This site on a Nudix hydrolase domain-containing protein from Alphaproteobacteria poses a mixed chemical problem. A binder must cover a greasy helix and aromatic loop residues while also accommodating the acidic and basic side chains among them.

Target sequence: MPSLRTRLFHVYARLIRPMTLGVRALVENEKGDILLVRHTYIGGWHMPGGGVERAEPCEEALRREILEEGGIILTGPPRLIGIYSNHVSFPNDHVIVYHVTPDIWQAGKATAHGEIAEARWCSPADLPEGTTQGTRLRLEEVYRGAAPSPYWGGQKP

Starting minibinder, 92 residues: SLEELSAPQLLLMHKQYRYFLEDALALMEGEKEPQVKSIVKDIRATLAEMKDFRYKLGKGKFKNVEAIKESAISIISKAQKIVAAVVDYIKQ

In silico complex, binder last:
């Protein structure tokens, strides 16, 4: 069995070399609108989502976050759109974006009442002011044929 | 410096330090060595503060973003001191 010091060194090594992973959902309804949320404390409109927890599969994180934030109950598997480096905003962070089309969800009740100020269905052609750049870039890629960026905000580190 | 970070950056950092403290505690809590016991005491106190912080954040009990940042910075600073103590212990 490795020594206590060796075991603690490995715990410390995980702290100093972290990578983190977040998930976001491009949720569409039958009208072709997309779901955006705005947090109580942080301005700006963005796709529902959040961090992947330890040992949590990415699709389970997505299922949890879109129910909590937007009242979206998945009834089928979401489709992967892409994976993006978010290093400029959050060192060593990556964002996974999933497409949640009308055929794979049904309405439920959002539970993140203290953290979400508003959830809104928006036309992808007419986004609310303050919609985040990461969100805007994904919509340009999905709906307008823009060349995919490997970076969440479009900027190389 | 921590003061230059955004609230989302501080929240991520808070979570990363929480995982470190939880994992270190699991390894250290049964040890009888006085240096280790001292670190364990500090870990437990800081984890209790982190639990209270998560409760307040989830219930919307902070006054504003600046209050969130101040609390997160205070807790992260305590966690950083514990990391230094653990690193000192490792190097012996």
């Amino acid at each position: 069995m490795p020594s206590l010091r060796t075991r603690l060194f490995h715990v410390y090594a995980r702290l100093i070399r972290p990578m983190t992973l977040g998930v976001r959902a491009l949720v569409e309804n039958e009208k072709g609108d997309i779901l955006l949320v705005r947090h109580t404390y942080i301005g700006g409109w963005h796709m529902p989502g959040g961090g992947v927890e330890r040992a949590e599969p990415c699709e389970e994180a997505l299922r949890r976050e879109i129910l909590e934030e937007g009242g979206i109950i998945l009834t089928g598997p979401p489709r992967l759109i892409g994976i993006y480096s978010n290093h400029v905003s959050f060192p060593n962070d990556h964002v996974i974006v999933y497409h949640v089309t009308p055929d794979i969800w049904q309405a439920g009740k959002a539970t993140a009442h203290g953290e979400i100020a508003e959830a809104r269905w928006c036309s992808p052609a007419d986004l609310p002011e303050g919609t985040t750049q990461g969100t805007r870039l994904r919509l340009e890629e999905v709906y307008r044929g823009a060349a995919p960026s490997p970076y969440w905000g479009g900027q190389k580190p | 410096s921590l003061e230059e970070l955004s609230a989302p950056q501080l929240l991520l950092m808070h979570k990363q330090y929480r995982y470190f403290l939880e994992d270190a505690l699991a390894l250290m809590e049964g040890e009888k060595e006085p240096q280790v016991k001292s670190i364990v005491k500090d870990i437990r106190a800081t984890l209790a503060e982190m639990k209270d912080f998560r409760y307040k954040l989830g219930k919307g009990k902070f006054k504003n973003v600046e209050a969130i940042k101040e609390s997160a910075i205070s807790i992260i600073s305590k966690a950083q001191k514990i990391v230094a103590a653990v690193v000192d212990y490792i190097k012996q």

The binder's first helix makes most of the contacts. Its second helix and the following loop meet target Tyr41, and its third helps cover the target's N-terminal helix. All structures and binding effects here are computed by a model, not measured. Each variant is built on, and compared with, the best design so far, called the incumbent.

## Variant 1

What does Leu12Ile/Gly58Lys do in the binder's first and second helices?

Prediction: It comes out about level, so the starting design stays. Ile12 keeps the leucine's contact with target Phe90 but loses Thr20. Lys58 rests against target Glu115, which glycine only grazes, while binder Gln9 loses its hydrogen bond to the backbone of target Ser89. Gains and losses may cancel.

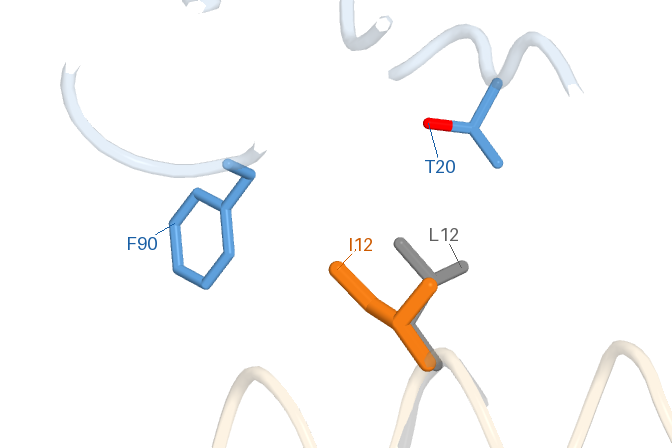
Leu12Ile beside target Thr20 and Phe90, with the old side chain gray, the new one orange and target residues blue. Here and below, any dashes link polar atoms that lie close in one sampled model; the text follows the consensus of the predictions, so the two can differ.

## Variant 2

How does Gln16Leu/Leu57Phe fare in the same two helices?

Prediction: The pair comes out ahead and becomes the incumbent. Binder position 16 still meets target Pro18, whose nonpolar ring plausibly suits leucine better than an amide. Phe57 keeps the contact with target Tyr41 and also reaches Glu115, although binder Ile68 leaves Tyr41. Either replacement could account for the gain.

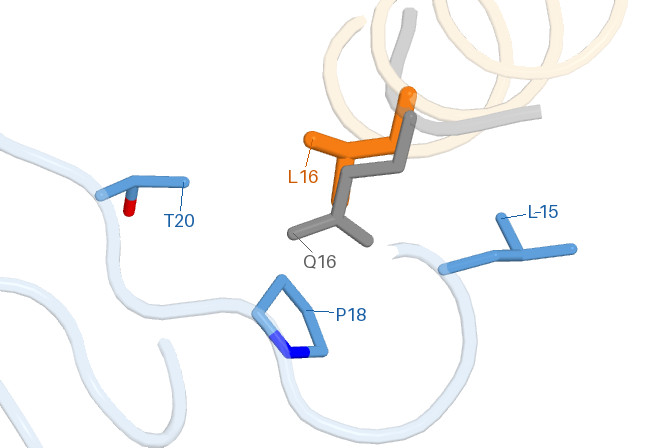
Gln16Leu with target Leu15, Pro18 and Thr20.

## Variant 3

What follows from Phe20Val/Asp23Val in the first helix?

Prediction: This variant falls far behind. In the incumbent, Phe20 lies against target Val11, Tyr12 and Leu15, while Asp23 touches Val11 and forms salt bridges with target Arg14 and Arg54. The variant cannot be placed reliably on the target, so its contacts are unknown. Valine offers neither a broad ring nor a charge, and either loss may matter.

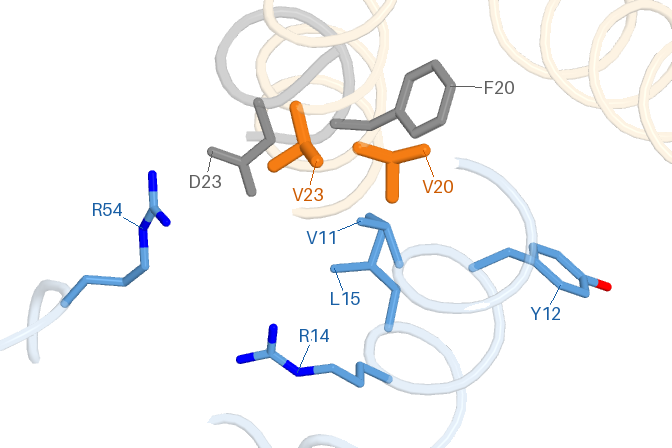
Phe20Val/Asp23Val with target Val11, Tyr12, Arg14, Leu15 and Arg54.

## Variant 4

Where does Leu12Asn/Leu16Asn, on neighboring turns of the first helix, leave the design?

Prediction: It comes out behind. Asn12 still touches target Phe90 and Asn16 still touches target Pro18, but binder Leu11 loses target Tyr41. Burying an amide without a hydrogen-bond partner is costly, which may explain why similar contacts serve less well.

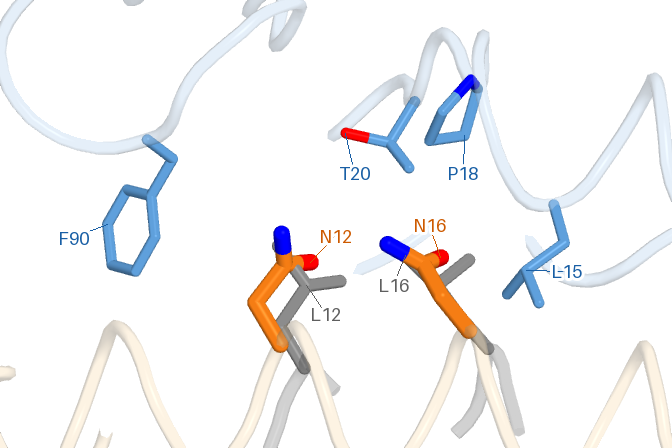
Leu12Asn/Leu16Asn with target Leu15, Pro18, Thr20 and Phe90.

## Variant 5

Does Leu16Arg/Met28Leu help or hurt in the first helix?

Prediction: The pair lands behind the incumbent. Arg16 keeps target Pro18 and adds hydrogen bonds to target Thr20 and the Pro91 backbone. Leu28 retains methionine's contact with target Leu8 and adds Leu4. Elsewhere, target Tyr41 changes partners and binder Tyr89 loses Leu4. The new bonds may not repay the cost of bringing a charge against a nonpolar patch, but neither replacement is tested alone.

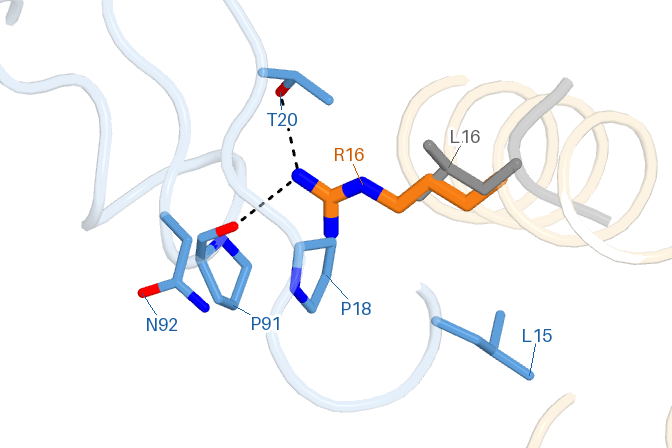
Leu16Arg with target Leu15, Pro18, Thr20, Pro91 and Asn92.

## Variant 6

What does Leu12Ile/Gly58Lys do in a binder that now carries Leu16 and Phe57?

Prediction: Here it comes out ahead, and both replacements are kept. Ile12 contacts target Phe90 as leucine does. Where glycine is scarcely in contact, Lys58 makes a salt bridge with target Glu115 and a backbone-to-backbone hydrogen bond with Gly114. Neither bond appears in variant 1, so the neighboring Phe57 may help position the lysine. The value of a pair can depend on its background.

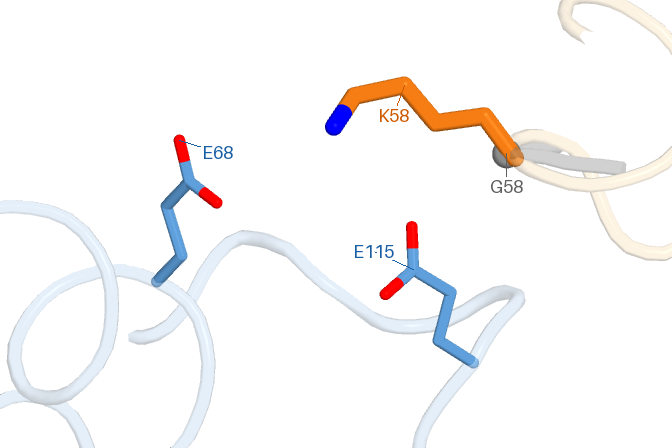
Gly58Lys with target Glu68 and Glu115.

## Variant 7

How does the design respond to Gln9Asn/Val65Met, in the first and third helices?

Prediction: It drops behind. Asn9 preserves both the hydrogen bond to the target's Ser89 backbone and the contact with Phe90, which binder Leu16 now also reaches. Met65, however, only brushes target Tyr41, where valine sits snugly. That looser fit is a possible cause, though the shorter amide may also contribute.

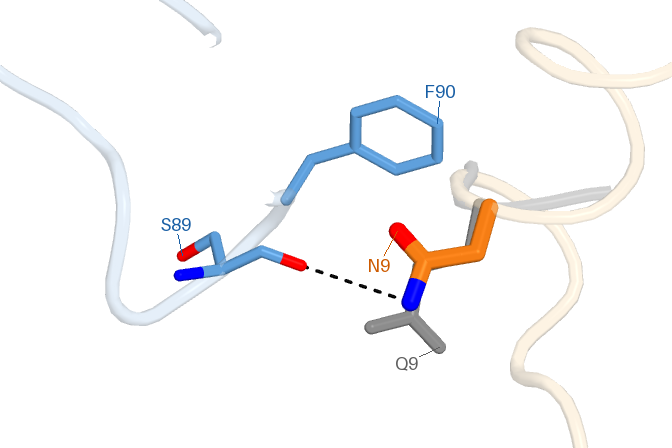
Gln9Asn with target Ser89 and Phe90.

## Variant 8

What is the effect of Tyr89Glu, near the end of the third helix?

Prediction: Glutamate comes out ahead and joins the incumbent. Binder Tyr89 lies against target Leu4, Arg5 and Leu8 and makes a backbone hydrogen bond to Arg5, whereas Glu89 hardly reaches Arg5. The contacts do not explain the gain, but they show that a larger footprint is not always favored.

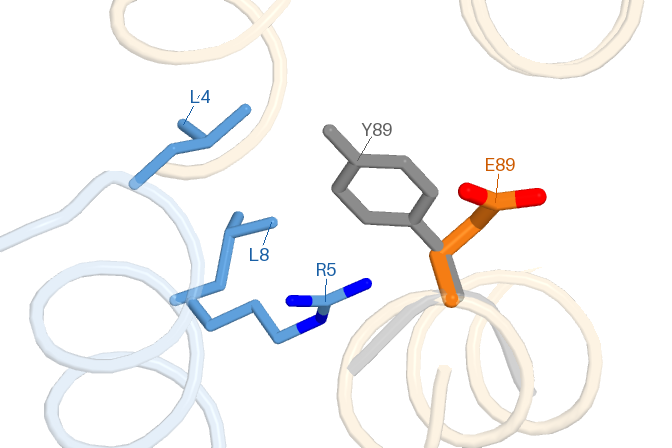
Tyr89Glu with target Leu4, Arg5 and Leu8.

## Variant 9

What happens when Glu89Arg reverses the charge there?

Prediction: The two come out roughly even, and Glu89 stays. Arg89 only skims target Leu4, much as glutamate skims Arg5, and binder Leu16 gains target Phe90. Since opposite charges do about equally well, attraction to target Arg5 is an unlikely reason for the previous gain. Removing tyrosine may matter more.

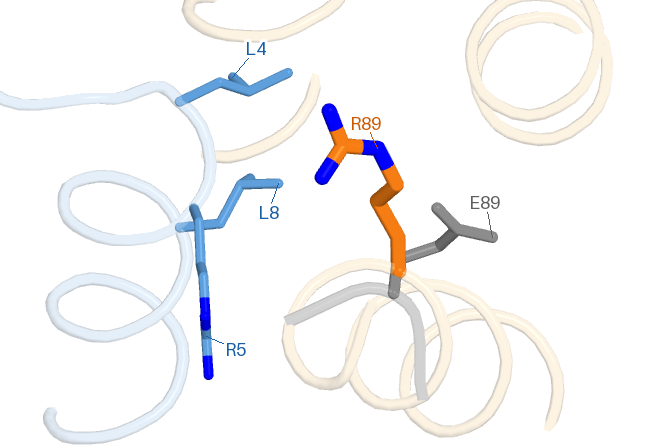
Glu89Arg with target Leu4, Arg5 and Leu8.

## Variant 10

How does Leu16Gln/Lys58Gly, which restores two starting residues, compare?

Prediction: It comes out far behind. Binder Leu16 fits against target Pro18 and Thr20, which Gln16 only grazes. In the incumbent, Lys58 now pairs with target Glu68 and bonds to the Gly114 backbone, and glycine loses both links. Binder Gln9 also loses its bond to target Ser89, and binder Met13 leaves target Phe90. Two regions seem to loosen together, so the cost cannot be apportioned.

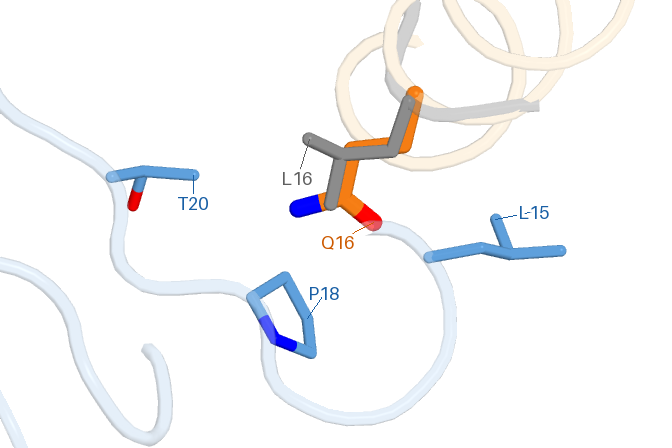
Leu16Gln with target Leu15, Pro18 and Thr20.

## Variant 11

What about Tyr19Arg/Lys58Gly, in the first and second helices?

Prediction: This pair trails far behind. Binder Tyr19 hydrogen-bonds to target Glu53 and the Arg54 backbone while lying along Arg54. Arg19 bonds to the target's Val52 backbone and forms a salt bridge with Glu53, but binder Arg18 loses its own bridge to Glu53, and the new positive charge sits close to Arg54. Gly58 keeps the backbone bond to target Gly114 but cannot pair with Glu68. Repulsion and lost bridges may both count.

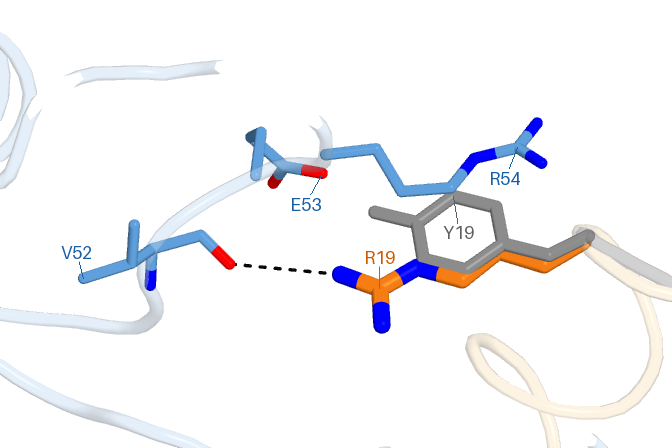
Tyr19Arg with target Val52, Glu53 and Arg54.

## Variant 12

Where does Leu27Ile/Ile90Met, in the first and third helices, place the design?

Prediction: It finishes about level, and the incumbent stands. Ile27 keeps target Arg7 and Leu8 and adds Leu4. Met90 extends from target Leu8 to Phe9 and Tyr12 but loses a backbone hydrogen bond to Arg5. This nonpolar stretch appears to tolerate modest changes of shape without rewarding the extra contact.

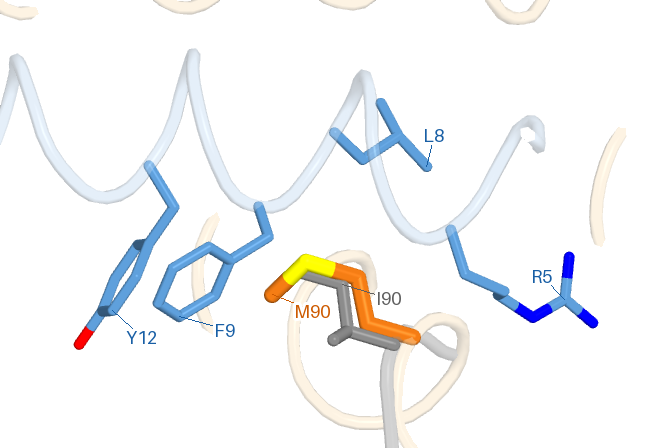
Ile90Met with target Arg5, Leu8, Phe9 and Tyr12.

## Variant 13

What do two tryptophans, Glu22Trp/Ile90Trp, do in those helices?

Prediction: They put the design far behind. Binder Glu22 forms a salt bridge with target Arg54, which Trp22 scarcely meets. Trp90 keeps the backbone bond to target Arg5 and the contact with Leu8, and spreads over Arg5, Phe9 and Tyr12. The lost bridge is the more visible suspect, although bulk at position 90 may also be costly.

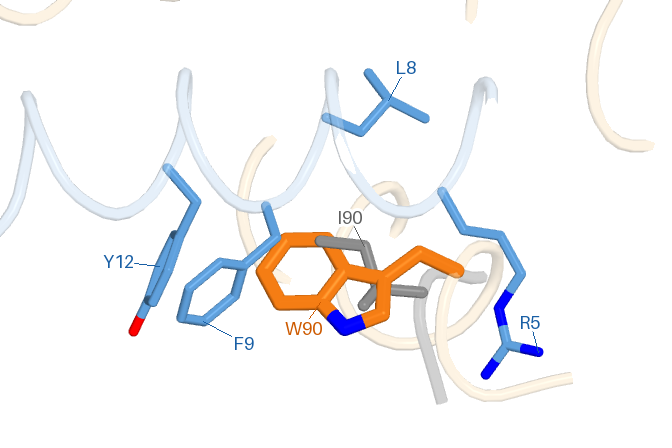
Ile90Trp with target Arg5, Leu8, Phe9 and Tyr12.

## Variant 14

How does Pro8Val/Tyr19Arg play out in the first helix?

Prediction: The variant comes out far behind. Val8 touches target Tyr41 and Ile42, just as proline does. Arg19 again trades tyrosine's bonds for links to target Val52 and Glu53, with its charge near Arg54, and binder Arg18 again loses its salt bridge. A second large setback, this time with Lys58 intact, points toward Tyr19Arg without isolating it.

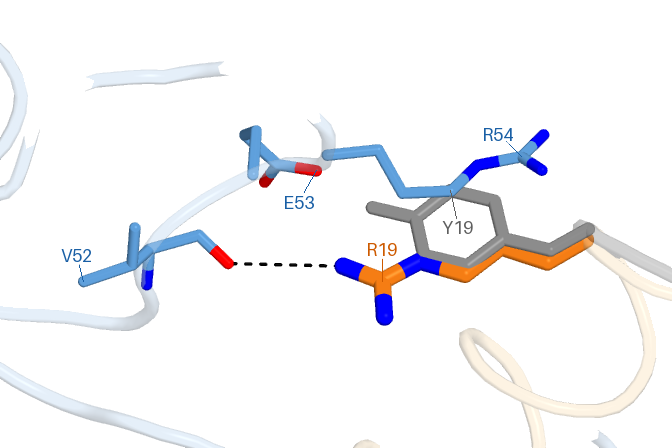
Tyr19Arg beside target Val52, Glu53 and Arg54.

## Variant 15

What results from Ile12His/Leu16Arg, also in the first helix?

Prediction: The design ends up far behind. His12 keeps target Phe90 and adds Thr20. Arg16 keeps target Pro18, loses Thr20 and bonds to the Leu15 backbone. Binder Pro8, Lys15 and Lys58 gain contacts, but Leu11 and Met13 lose target Tyr41 and Phe90, respectively, and Arg18 loses target Glu53. As in variant 4, polar side chains seem poorly suited to this patch.

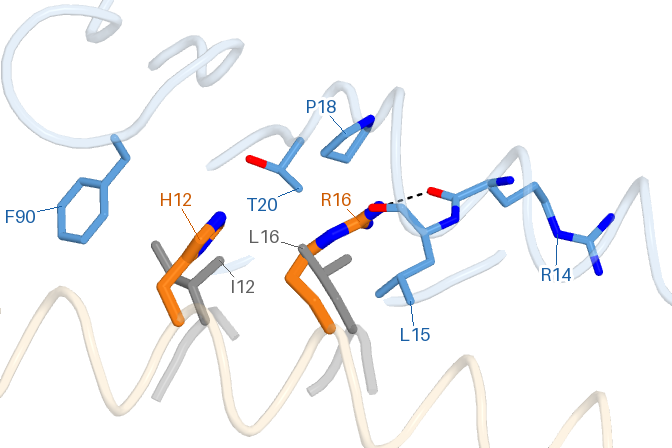
Ile12His/Leu16Arg with target Arg14, Leu15, Pro18, Thr20 and Phe90.

## Variant 16

What does exchanging one first-helix aromatic for another, Tyr17Trp, do?

Prediction: Tryptophan comes out far behind. Both rings rest on target Leu15, so the contacts offer no explanation. The larger ring may fit poorly within the binder, but that is conjecture.

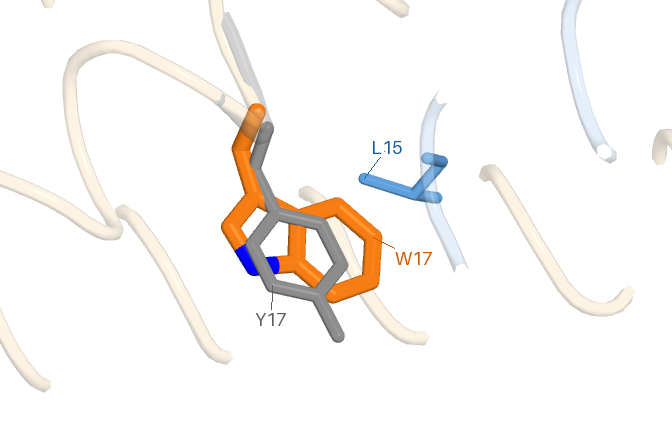
Tyr17Trp with target Leu15.

## The resulting design

The best design is variant 8, which carries Leu12Ile/Gln16Leu/Leu57Phe/Gly58Lys/Tyr89Glu. It comes out far ahead of the start in the prediction, and its interface is modelled with confidence.

Final sequence: SLEELSAPQLLIMHKLYRYFLEDALALMEGEKEPQVKSIVKDIRATLAEMKDFRYKFKKGKFKNVEAIKESAISIISKAQKIVAAVVDEIKQ

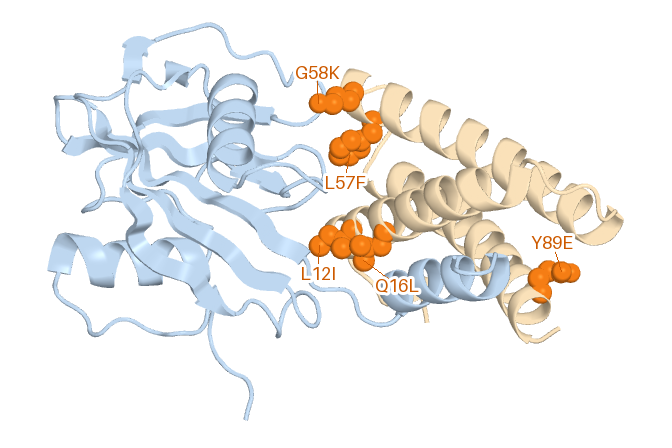
The whole final complex, with the target pale blue, the binder pale orange and side chains that differ from the start as orange spheres.

## What this target wants

The predictions favor a first helix that matches the target patch by patch. Aliphatic side chains at binder positions 12 and 16 suit target Phe90, Pro18 and Thr20, while binder Tyr17 and Phe20 cover the region around target Leu15. Facing target Arg14, Glu53 and Arg54, the favored binder has a neutral, hydrogen-bonding Tyr19 and acidic Glu22 and Asp23.

In the second helix, the predictions favor Phe57 against target Tyr41, and Lys58 within reach of target Glu68 or Glu115. In the third, Val65 also meets Tyr41, position 89 does better with glutamate than tyrosine, with arginine about as good as glutamate, and position 90 appears to accept isoleucine or methionine.

The predictions discourage polar residues at binder positions 12 and 16, arginine at 19, tryptophan at 17, and giving up the ring at 20 or the acids at 22 and 23. Only positions 17 and 89 are changed alone, so the other preferences are inferred from paired replacements.